# Mutations in a minibinder against a Bacteroidota CZB domain-containing protein

The starting design is a 68-residue minibinder whose two helices lie against a largely helical face of its target, a CZB domain-containing protein from Bacteroidota.

Target sequence: MTTVDFSTARFKHLNWKFRIRNFLDGKETLTAEQAVSHHHCDLGKWFYAEGKVKYGHLPSMQAFEVEHEKLHTTVKEIQQAKTKGELAKAEGLYKDLTKMSDKIVGYLTEAEKAING

Starting design: NNQEKMKILKKMIKFLNKILRILETMVIKDDDDDKEALSIIMKFMKIVQKIKEKLKKMLEKIKKKQQQ

Structure prediction before any mutation:
């Protein structure tokens, strides 16, 4: 049985969050396609191909799935607000995103401890 | 021999995972406003992840040969 690589999962998430910060700062572009559903981002592809299949029974992975979906909804709102020039709204949403991100990292770490000890 | 190679590869992967956990901690701290440092750390994590992936592929190739 192949062990799931949670370090890679946390990296995929952190890298993606950093790119959202760069988008808000004008250092990177973000299209509507790049703000894709939670099934089609790098972390989502990993989760639905491997993480959920193997570990979807864990409460931490179930909580991860719920929070990840909420996070993608928030990213879409950030992209829309920035595009409309509503910068204060976009920054407020990013603060919400940061809280969701902390939860996601925590759930992945909890699942890793439950599986690897 | 292949058993010693697998042991070394597993140790290297464990070491890289420890490095990644330290780098993750540095990225998660929001009170660091140095965005250039964060960019460098993210790039370094990406390099370490690529090295780890290569080591995992080497380990898998050795495992497949032992099964044949």
């Amino acid at each position: 049985m192949t062990t799931v690589d949670f370090s890679t999962a946390r990296f995929k998430h952190l890298n993606w969050k950093f790119r959202i910060r760069n988008f808000l700062d004008g250092k990177e572009t973000l299209t509507a396609e790049q703000a894709v559903s939670h099934h089609h981002c790098d972390l989502g592809k990993w989760f639905y191909a491997e993480g959920k299949v193997k570990y979807g029974h864990l409460p931490s992975m179930q909580a991860f799935e719920v929070e990840h979906e909420k996070l993608h909804t928030t990213v879409k709102e950030i992209q829309q607000a920035k595009t409309k020039g509503e910068l204060a709204k976009a920054e407020g949403l990013y603060k919400d995103l940061t809280k969701m991100s902390d939860k996601i990292v925590g759930y992945l770490t909890e699942a890793e401890k439950a599986i690897n000890g | 021999n292949n058993q010693e190679k697998m042991k070394i590869l597993k140790k290297m992967i464990k070491f890289l995972n420890k490095i990644l956990r330290i780098l993750e901690t540095m990225v998660i701290k929001d009170d660091d406003d140095d965005k250039e440092a964060l960019s460098i750390i993210m790039k370094f994590m990406k390099i370490v992840q690529k090295i780890k992936e290569k080591l995992k592929k080497m380990l898998e190739k050795i495992k497949k040969k032992q099964q044949q």

Binder helix 1 meets target Arg10, Leu14 and Val105, while helix 2 covers target Phe11 and Phe18 between salt bridges to target Asp25 and Asp5. All structures and binding outcomes here are computed, not measured. Each variant is made from and compared with the current lead, initially the starting design, and its mutations are kept only where stated.

## K35R and L38Y

In binder helix 2, Lys35 pairs with target Asp25 and Leu38 rests on target Phe18. Predicted affinity increases, and this variant becomes the current lead. Both contacts persist, and Arg35 also packs against target Arg21 despite their like charges. The added packing may help, though neither mutation can be credited alone.

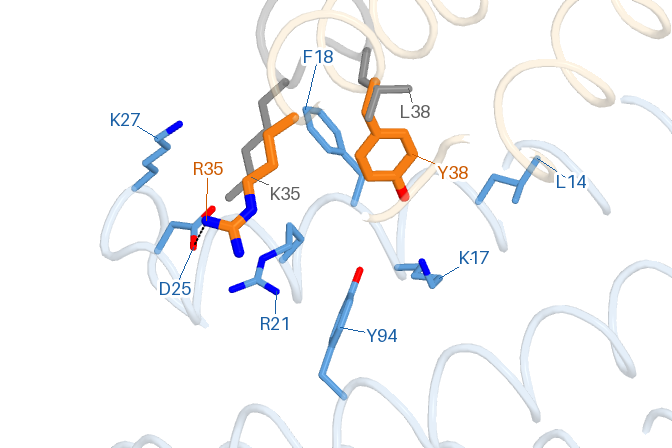
K35R and L38Y near target Phe18, Arg21 and Asp25, with old side chains gray, new ones orange and target residues blue. Here and below, any dashes link polar atoms that lie close in one sampled model; the text counts only contacts that most of the models share.

## K14R and R21F

In binder helix 1, Lys14 has no stable contact, while Arg21 lies against the like-charged target Arg10. The mutations are expected to leave the binder about as potent. Arg14 stays free and Phe21 only grazes target Arg10 and Thr109, perhaps trading packing for less repulsion.

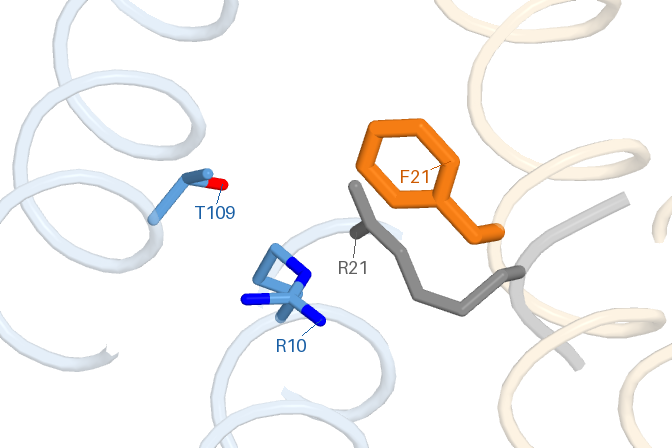
R21F beside target Arg10 and Thr109.

## M45F and K56H

In binder helix 2, Met45 contacts target Phe11 and Lys56 pairs with target Asp5. Modelled binding is greatly diminished, with no reliable placement on the target. A rigid ring may not fit where methionine does, and mostly neutral histidine would weaken the salt bridge.

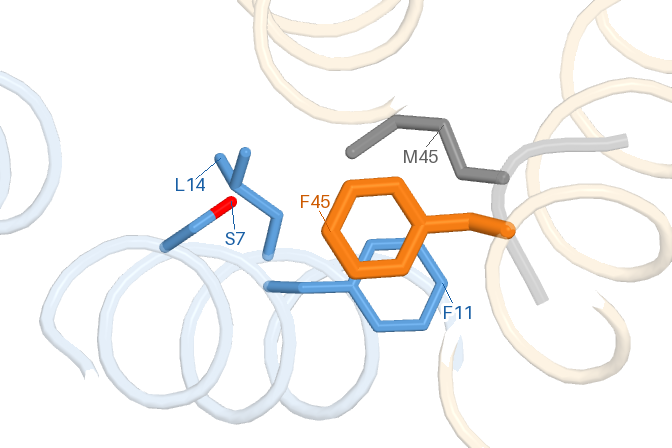
M45F near target Ser7, Phe11 and Leu14.

## D32E and M45K

Binder loop residue Asp32 has no lasting contact, whereas Met45 sits against target Phe11. The interface is predicted to become much weaker, and the binding mode is uncertain. Burying a charge in this nonpolar patch is a plausible cause.

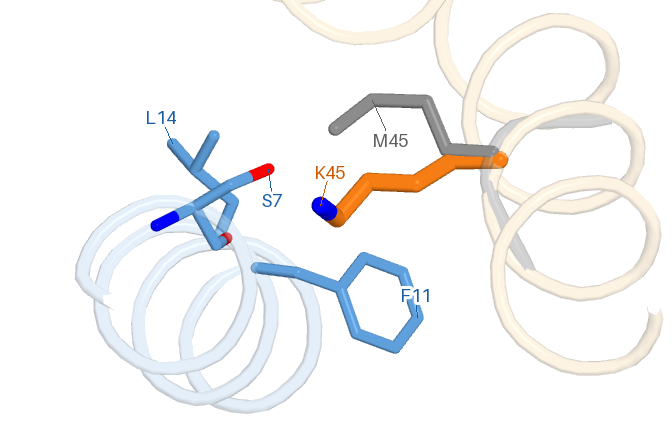
M45K, overlaid on the current lead's pose, near target Phe11 and Leu14.

## D31N and Q49P

Binder loop residue Asp31 pairs with target Lys17; Gln49, in helix 2, touches target Phe11 and hydrogen-bonds to the target Ser7 backbone. The computed binding outlook is strongly negative, and no dependable complex emerges. Proline may distort helix 2 and forfeit the hydrogen bond, while asparagine removes a charge.

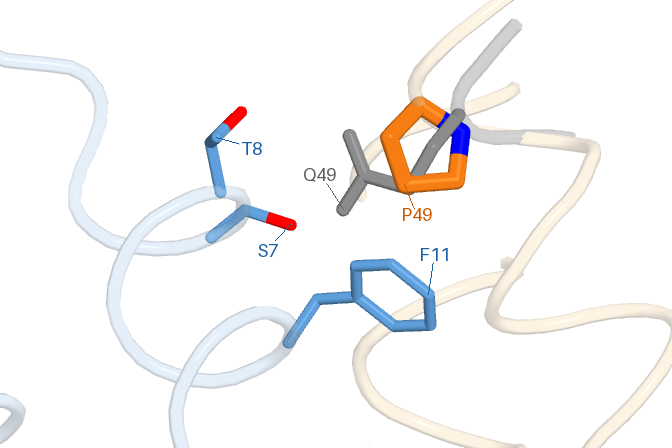
Q49P, overlaid on the current lead's pose, near target Ser7, Thr8 and Phe11.

## Q49R and K52M

Binder Gln49 contacts target Ser7 and Phe11, and Lys52, a turn further on, pairs with target Asp5. Predicted engagement is sharply reduced, leaving the binder's position unresolved. Methionine cannot keep the salt bridge, and arginine may crowd the site.

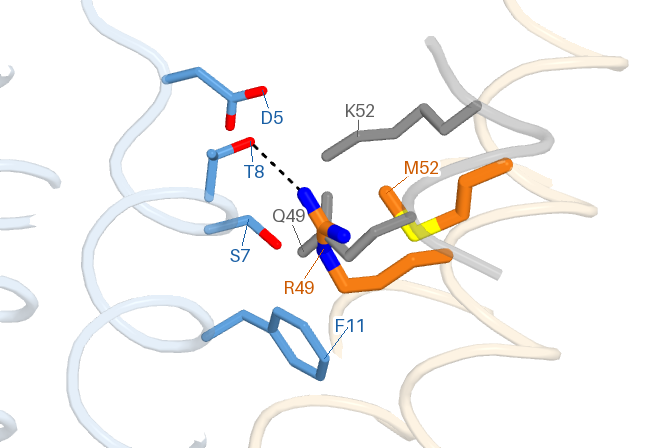
Q49R and K52M near target Asp5, Ser7 and Phe11.

## L20T and Y38E

Binder Leu20, in helix 1, brushes target Ser7, and Tyr38 lies on target Phe18. Predicted affinity decreases. Both new residues keep these contacts, but binder Gln49 loses its bond to the target Ser7 backbone. Charged glutamate is probably a poor partner for the Phe18 ring.

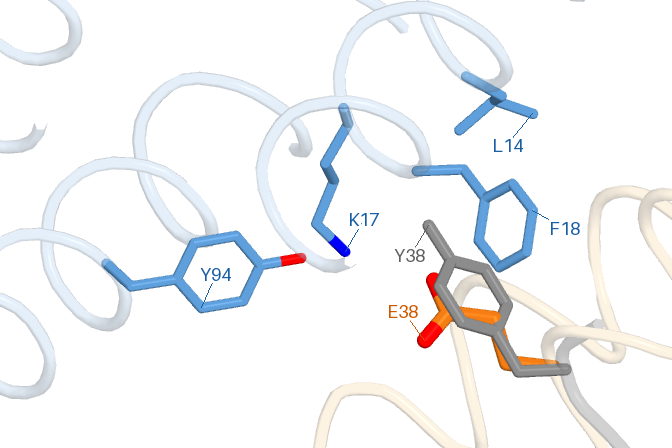
Y38E near target Lys17 and Phe18.

## E24D and M42F

Binder Glu24, in helix 1, pairs with target Arg10 and touches target Leu14; Met42, in helix 2, nestles among target Leu14, Asn15 and Phe18. The mutations are expected to render the binder far less potent, and its placement is unclear. Aspartate may be too short and phenylalanine too bulky.

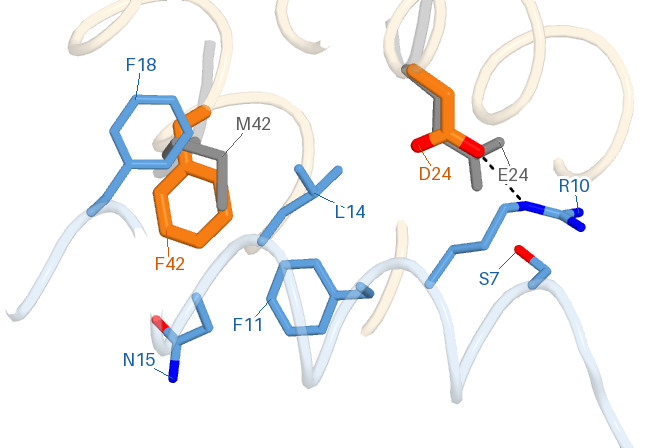
E24D and M42F near target Arg10, Leu14 and Phe18.

## S39D and I41Y

In binder helix 2, Ser39 touches target Phe18, while Ile41 has no regular partner. Modelled binding is diminished. Asp39 still meets Phe18 and Tyr41 stays free, but binder Arg21 and Glu24 stop packing against target Arg10. The binder may shift, although the contacts do not show which mutation is responsible.

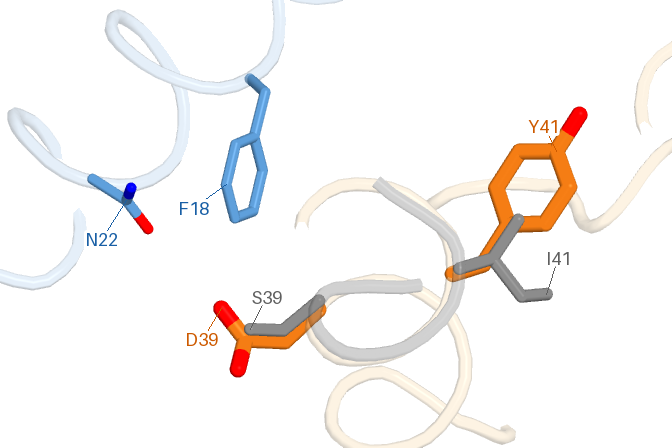
S39D and I41Y with target Phe18 and Asn22.

## D31E and Y38L

Binder Asp31 pairs with target Lys17, and Tyr38 covers target Phe18. The predicted interface is about as strong as before. Glu31 loses the salt bridge while Leu38 keeps the packing, suggesting that neither this bridge nor a ring at position 38 is essential.

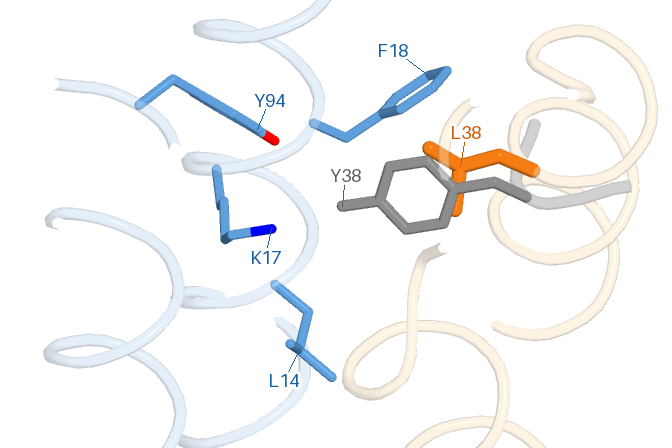
Y38L near target Lys17 and Phe18.

## E24D and R35E

Binder Glu24 forms a salt bridge with target Arg10, and binder Arg35 forms one with target Asp25 while leaning on target Arg21. The computed binding outlook is strongly negative, with no trustworthy placement. Glutamate at position 35 would probably repel target Asp25, and the shorter Asp24 may reach its partner less well.

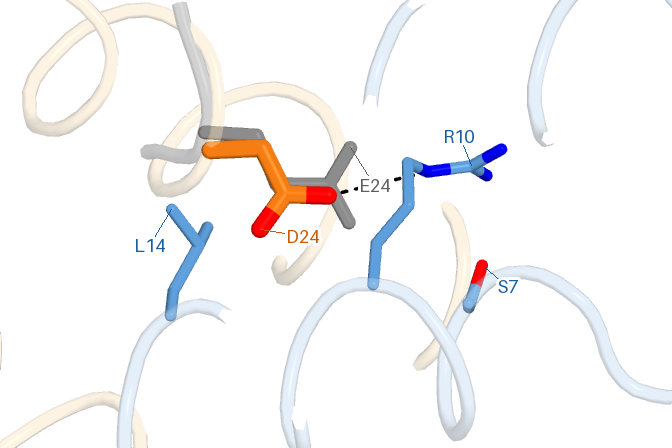
E24D near target Ser7, Arg10 and Leu14.

## R21F and S39D

Binder Arg21 adjoins target Arg10, and Ser39 touches target Phe18. Predicted engagement improves, and the variant becomes the current lead. Phe21 lightly contacts target Arg10 and Thr109, and Asp39 now pairs with target Lys27. Better charge matching may explain the gain, but neither mutation brought one in its earlier pairing, so context seems to matter.

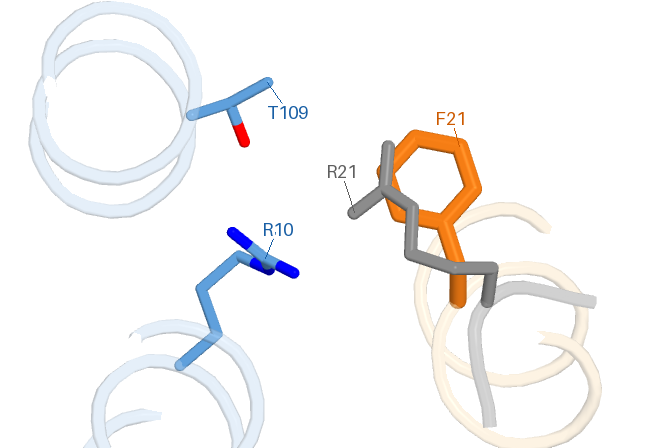
R21F beside target Arg10 and Thr109.

## K5E and D33I

Neither binder Lys5, in helix 1, nor Asp33, in the loop, holds a contact with the target. Predicted affinity increases, and this variant becomes the current lead. The new residues also stay free, but the binder Ile28 backbone now bonds to target Lys17, and binder Asp30 engages target Lys17 and Tyr94. Binder Arg35 and Met42 lose some packing. The effect appears indirect, perhaps through a rearranged loop.

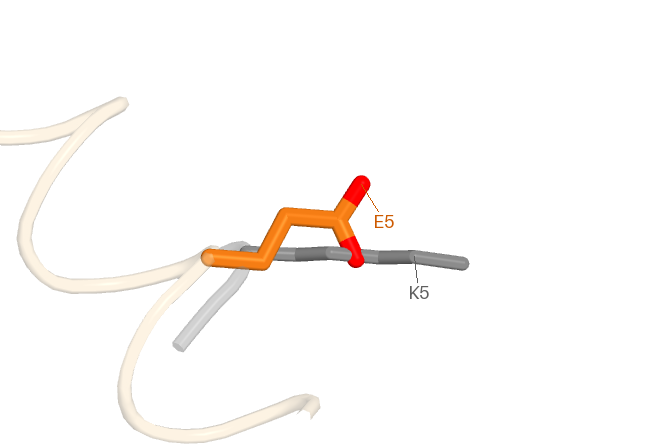
K5E, with no target residue close enough to be drawn.

## M42L and M45L

Binder Met42 rests against target Asn15 and Phe18, and Met45 against target Phe11. The mutations are expected to make the binder far less potent, and no convincing complex forms. Leucine is also hydrophobic but is shorter and branched, so one or both sites may depend on methionine's reach and flexibility.

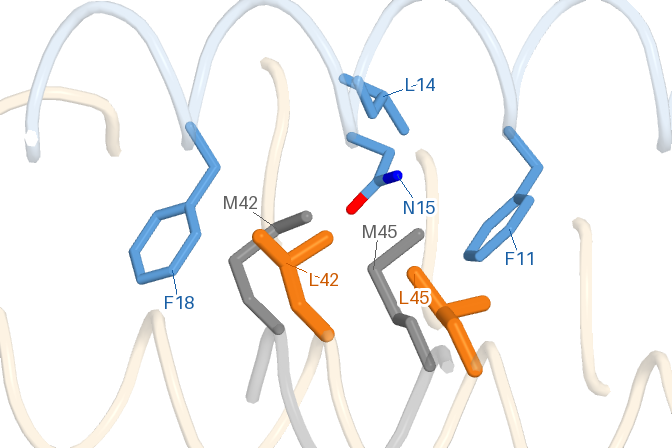
M42L and M45L near target Phe11, Leu14, Asn15 and Phe18.

## R35A and D39I

Binder Arg35 pairs with target Asp25 and hydrogen-bonds to target Asn22, while binder Asp39 pairs with target Lys27. Modelled binding is greatly diminished, and the binding mode is undetermined. Neither nonpolar replacement can make these bonds, which probably leaves the start of helix 2 unanchored.

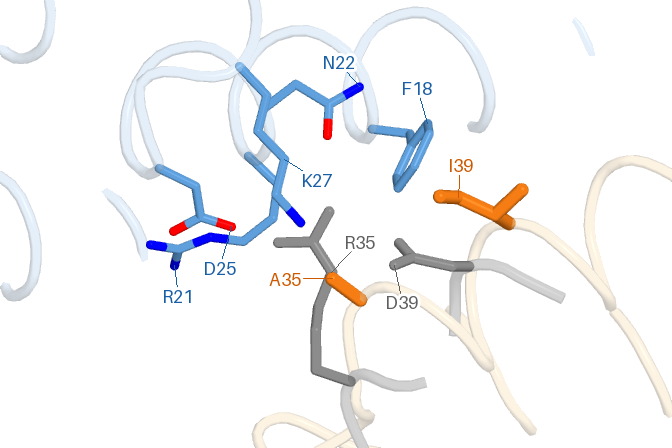
R35A and D39I near target Asn22, Asp25 and Lys27.

## D39T and K52A

Binder Asp39 pairs with target Lys27; binder Lys52 pairs with target Asp5 and hydrogen-bonds to target Thr8. The interface is predicted to become much weaker, and the binder cannot be placed reliably. Removing complementary charges toward both ends of helix 2 may be responsible.

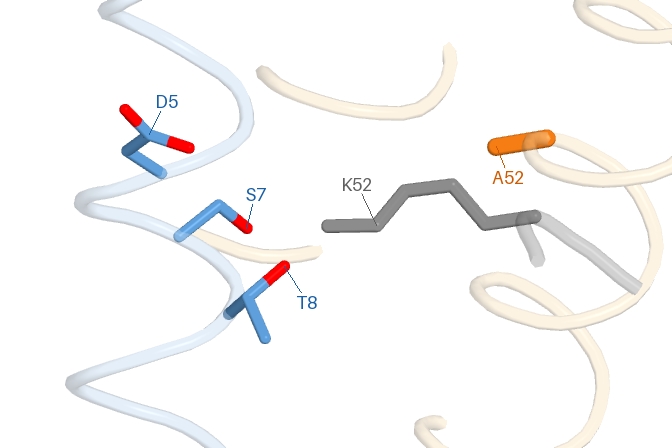
K52A near target Asp5, Ser7 and Thr8.

## D30S and Y38F

Binder loop residue Asp30 pairs with target Lys17 and hydrogen-bonds to target Tyr94, while Tyr38 lies against target Phe18 and Arg21. The computed binding outlook is strongly negative. Phe38 keeps the packing, but Ser30 disengages and binder Asp31 takes over its partners. In helix 1, Asn17 loses target Ser7 and Phe21 loses its packing against target Arg10. A shifted loop may disturb that helix, though the mutations are not tested separately.

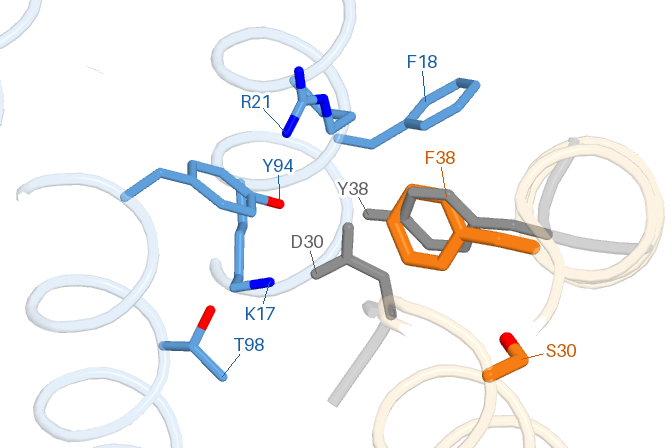
Y38F and D30S near target Lys17, Phe18, Arg21 and Tyr94.

## I22P and K43A

Binder Ile22, in helix 1, and Lys43, in helix 2, have no persistent target contacts. Predicted engagement improves, and the variant becomes the current lead. Neither new residue engages the target, yet binder Phe21 gains packing with target Thr109, Glu24 a hydrogen bond to target Ser7, and Val27 packing with target Leu14. Proline often bends a helix and may here ease helix 1 toward the target, although Ala43 could also contribute.

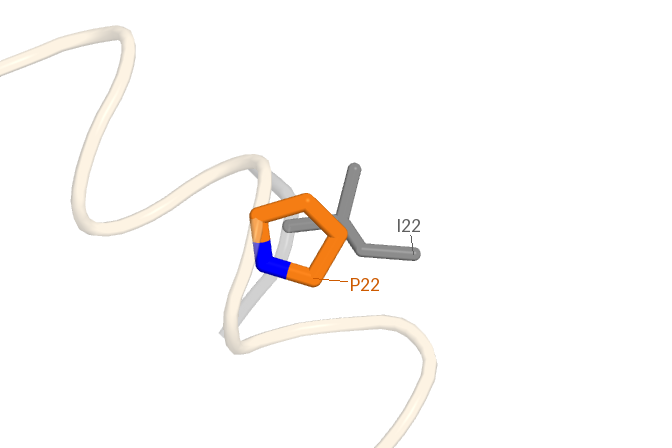
I22P, with no target residue close enough to be drawn.

## Combined mutations: K5E, R21F, I22P, D33I, K35R, L38Y, S39D and K43A

This last lead is the best design overall. It is predicted to bind far better than the starting design, with a confidently modelled interface.

Final design: NNQEEMKILKKMIKFLNKILFPLETMVIKDDDIDREAYDIIMAFMKIVQKIKEKLKKMLEKIKKKQQQ

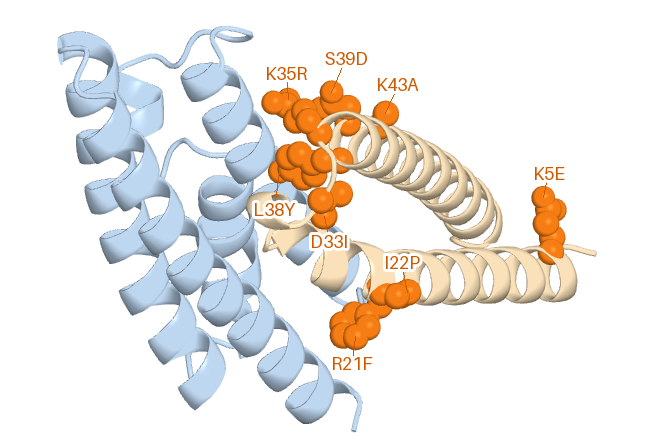
The whole final complex, with the target pale blue, the binder pale orange and side chains that differ from the start as orange spheres.

The predictions favor a hydrophobic center over target Phe11, Leu14 and Phe18, built from flexible methionines at binder positions 42 and 45 and an uncharged residue such as tyrosine or leucine at 38. Binder Phe21, Val27 and Ile28 extend the packing along helix 1, while Gln49 touches target Phe11 and hydrogen-bonds beside it.

Around this center, they favor complementary charges: binder Glu24 for target Arg10, Asp30 for target Lys17, Arg35 for target Asp25, and Lys52 and Lys56 for target Asp5. The bridge from binder Asp39 to target Lys27 is less certain, since it does not persist in the final model.

They disfavor variants that replace either central methionine, shorten Glu24, put an acid at 38, put proline or arginine at 49, or remove the charges at 30, 35, 52 or 56. Because mutations come in pairs, each of these assignments is an inference. Positions outside the interface appear to offer more room for change, possibly by helping existing contacts settle.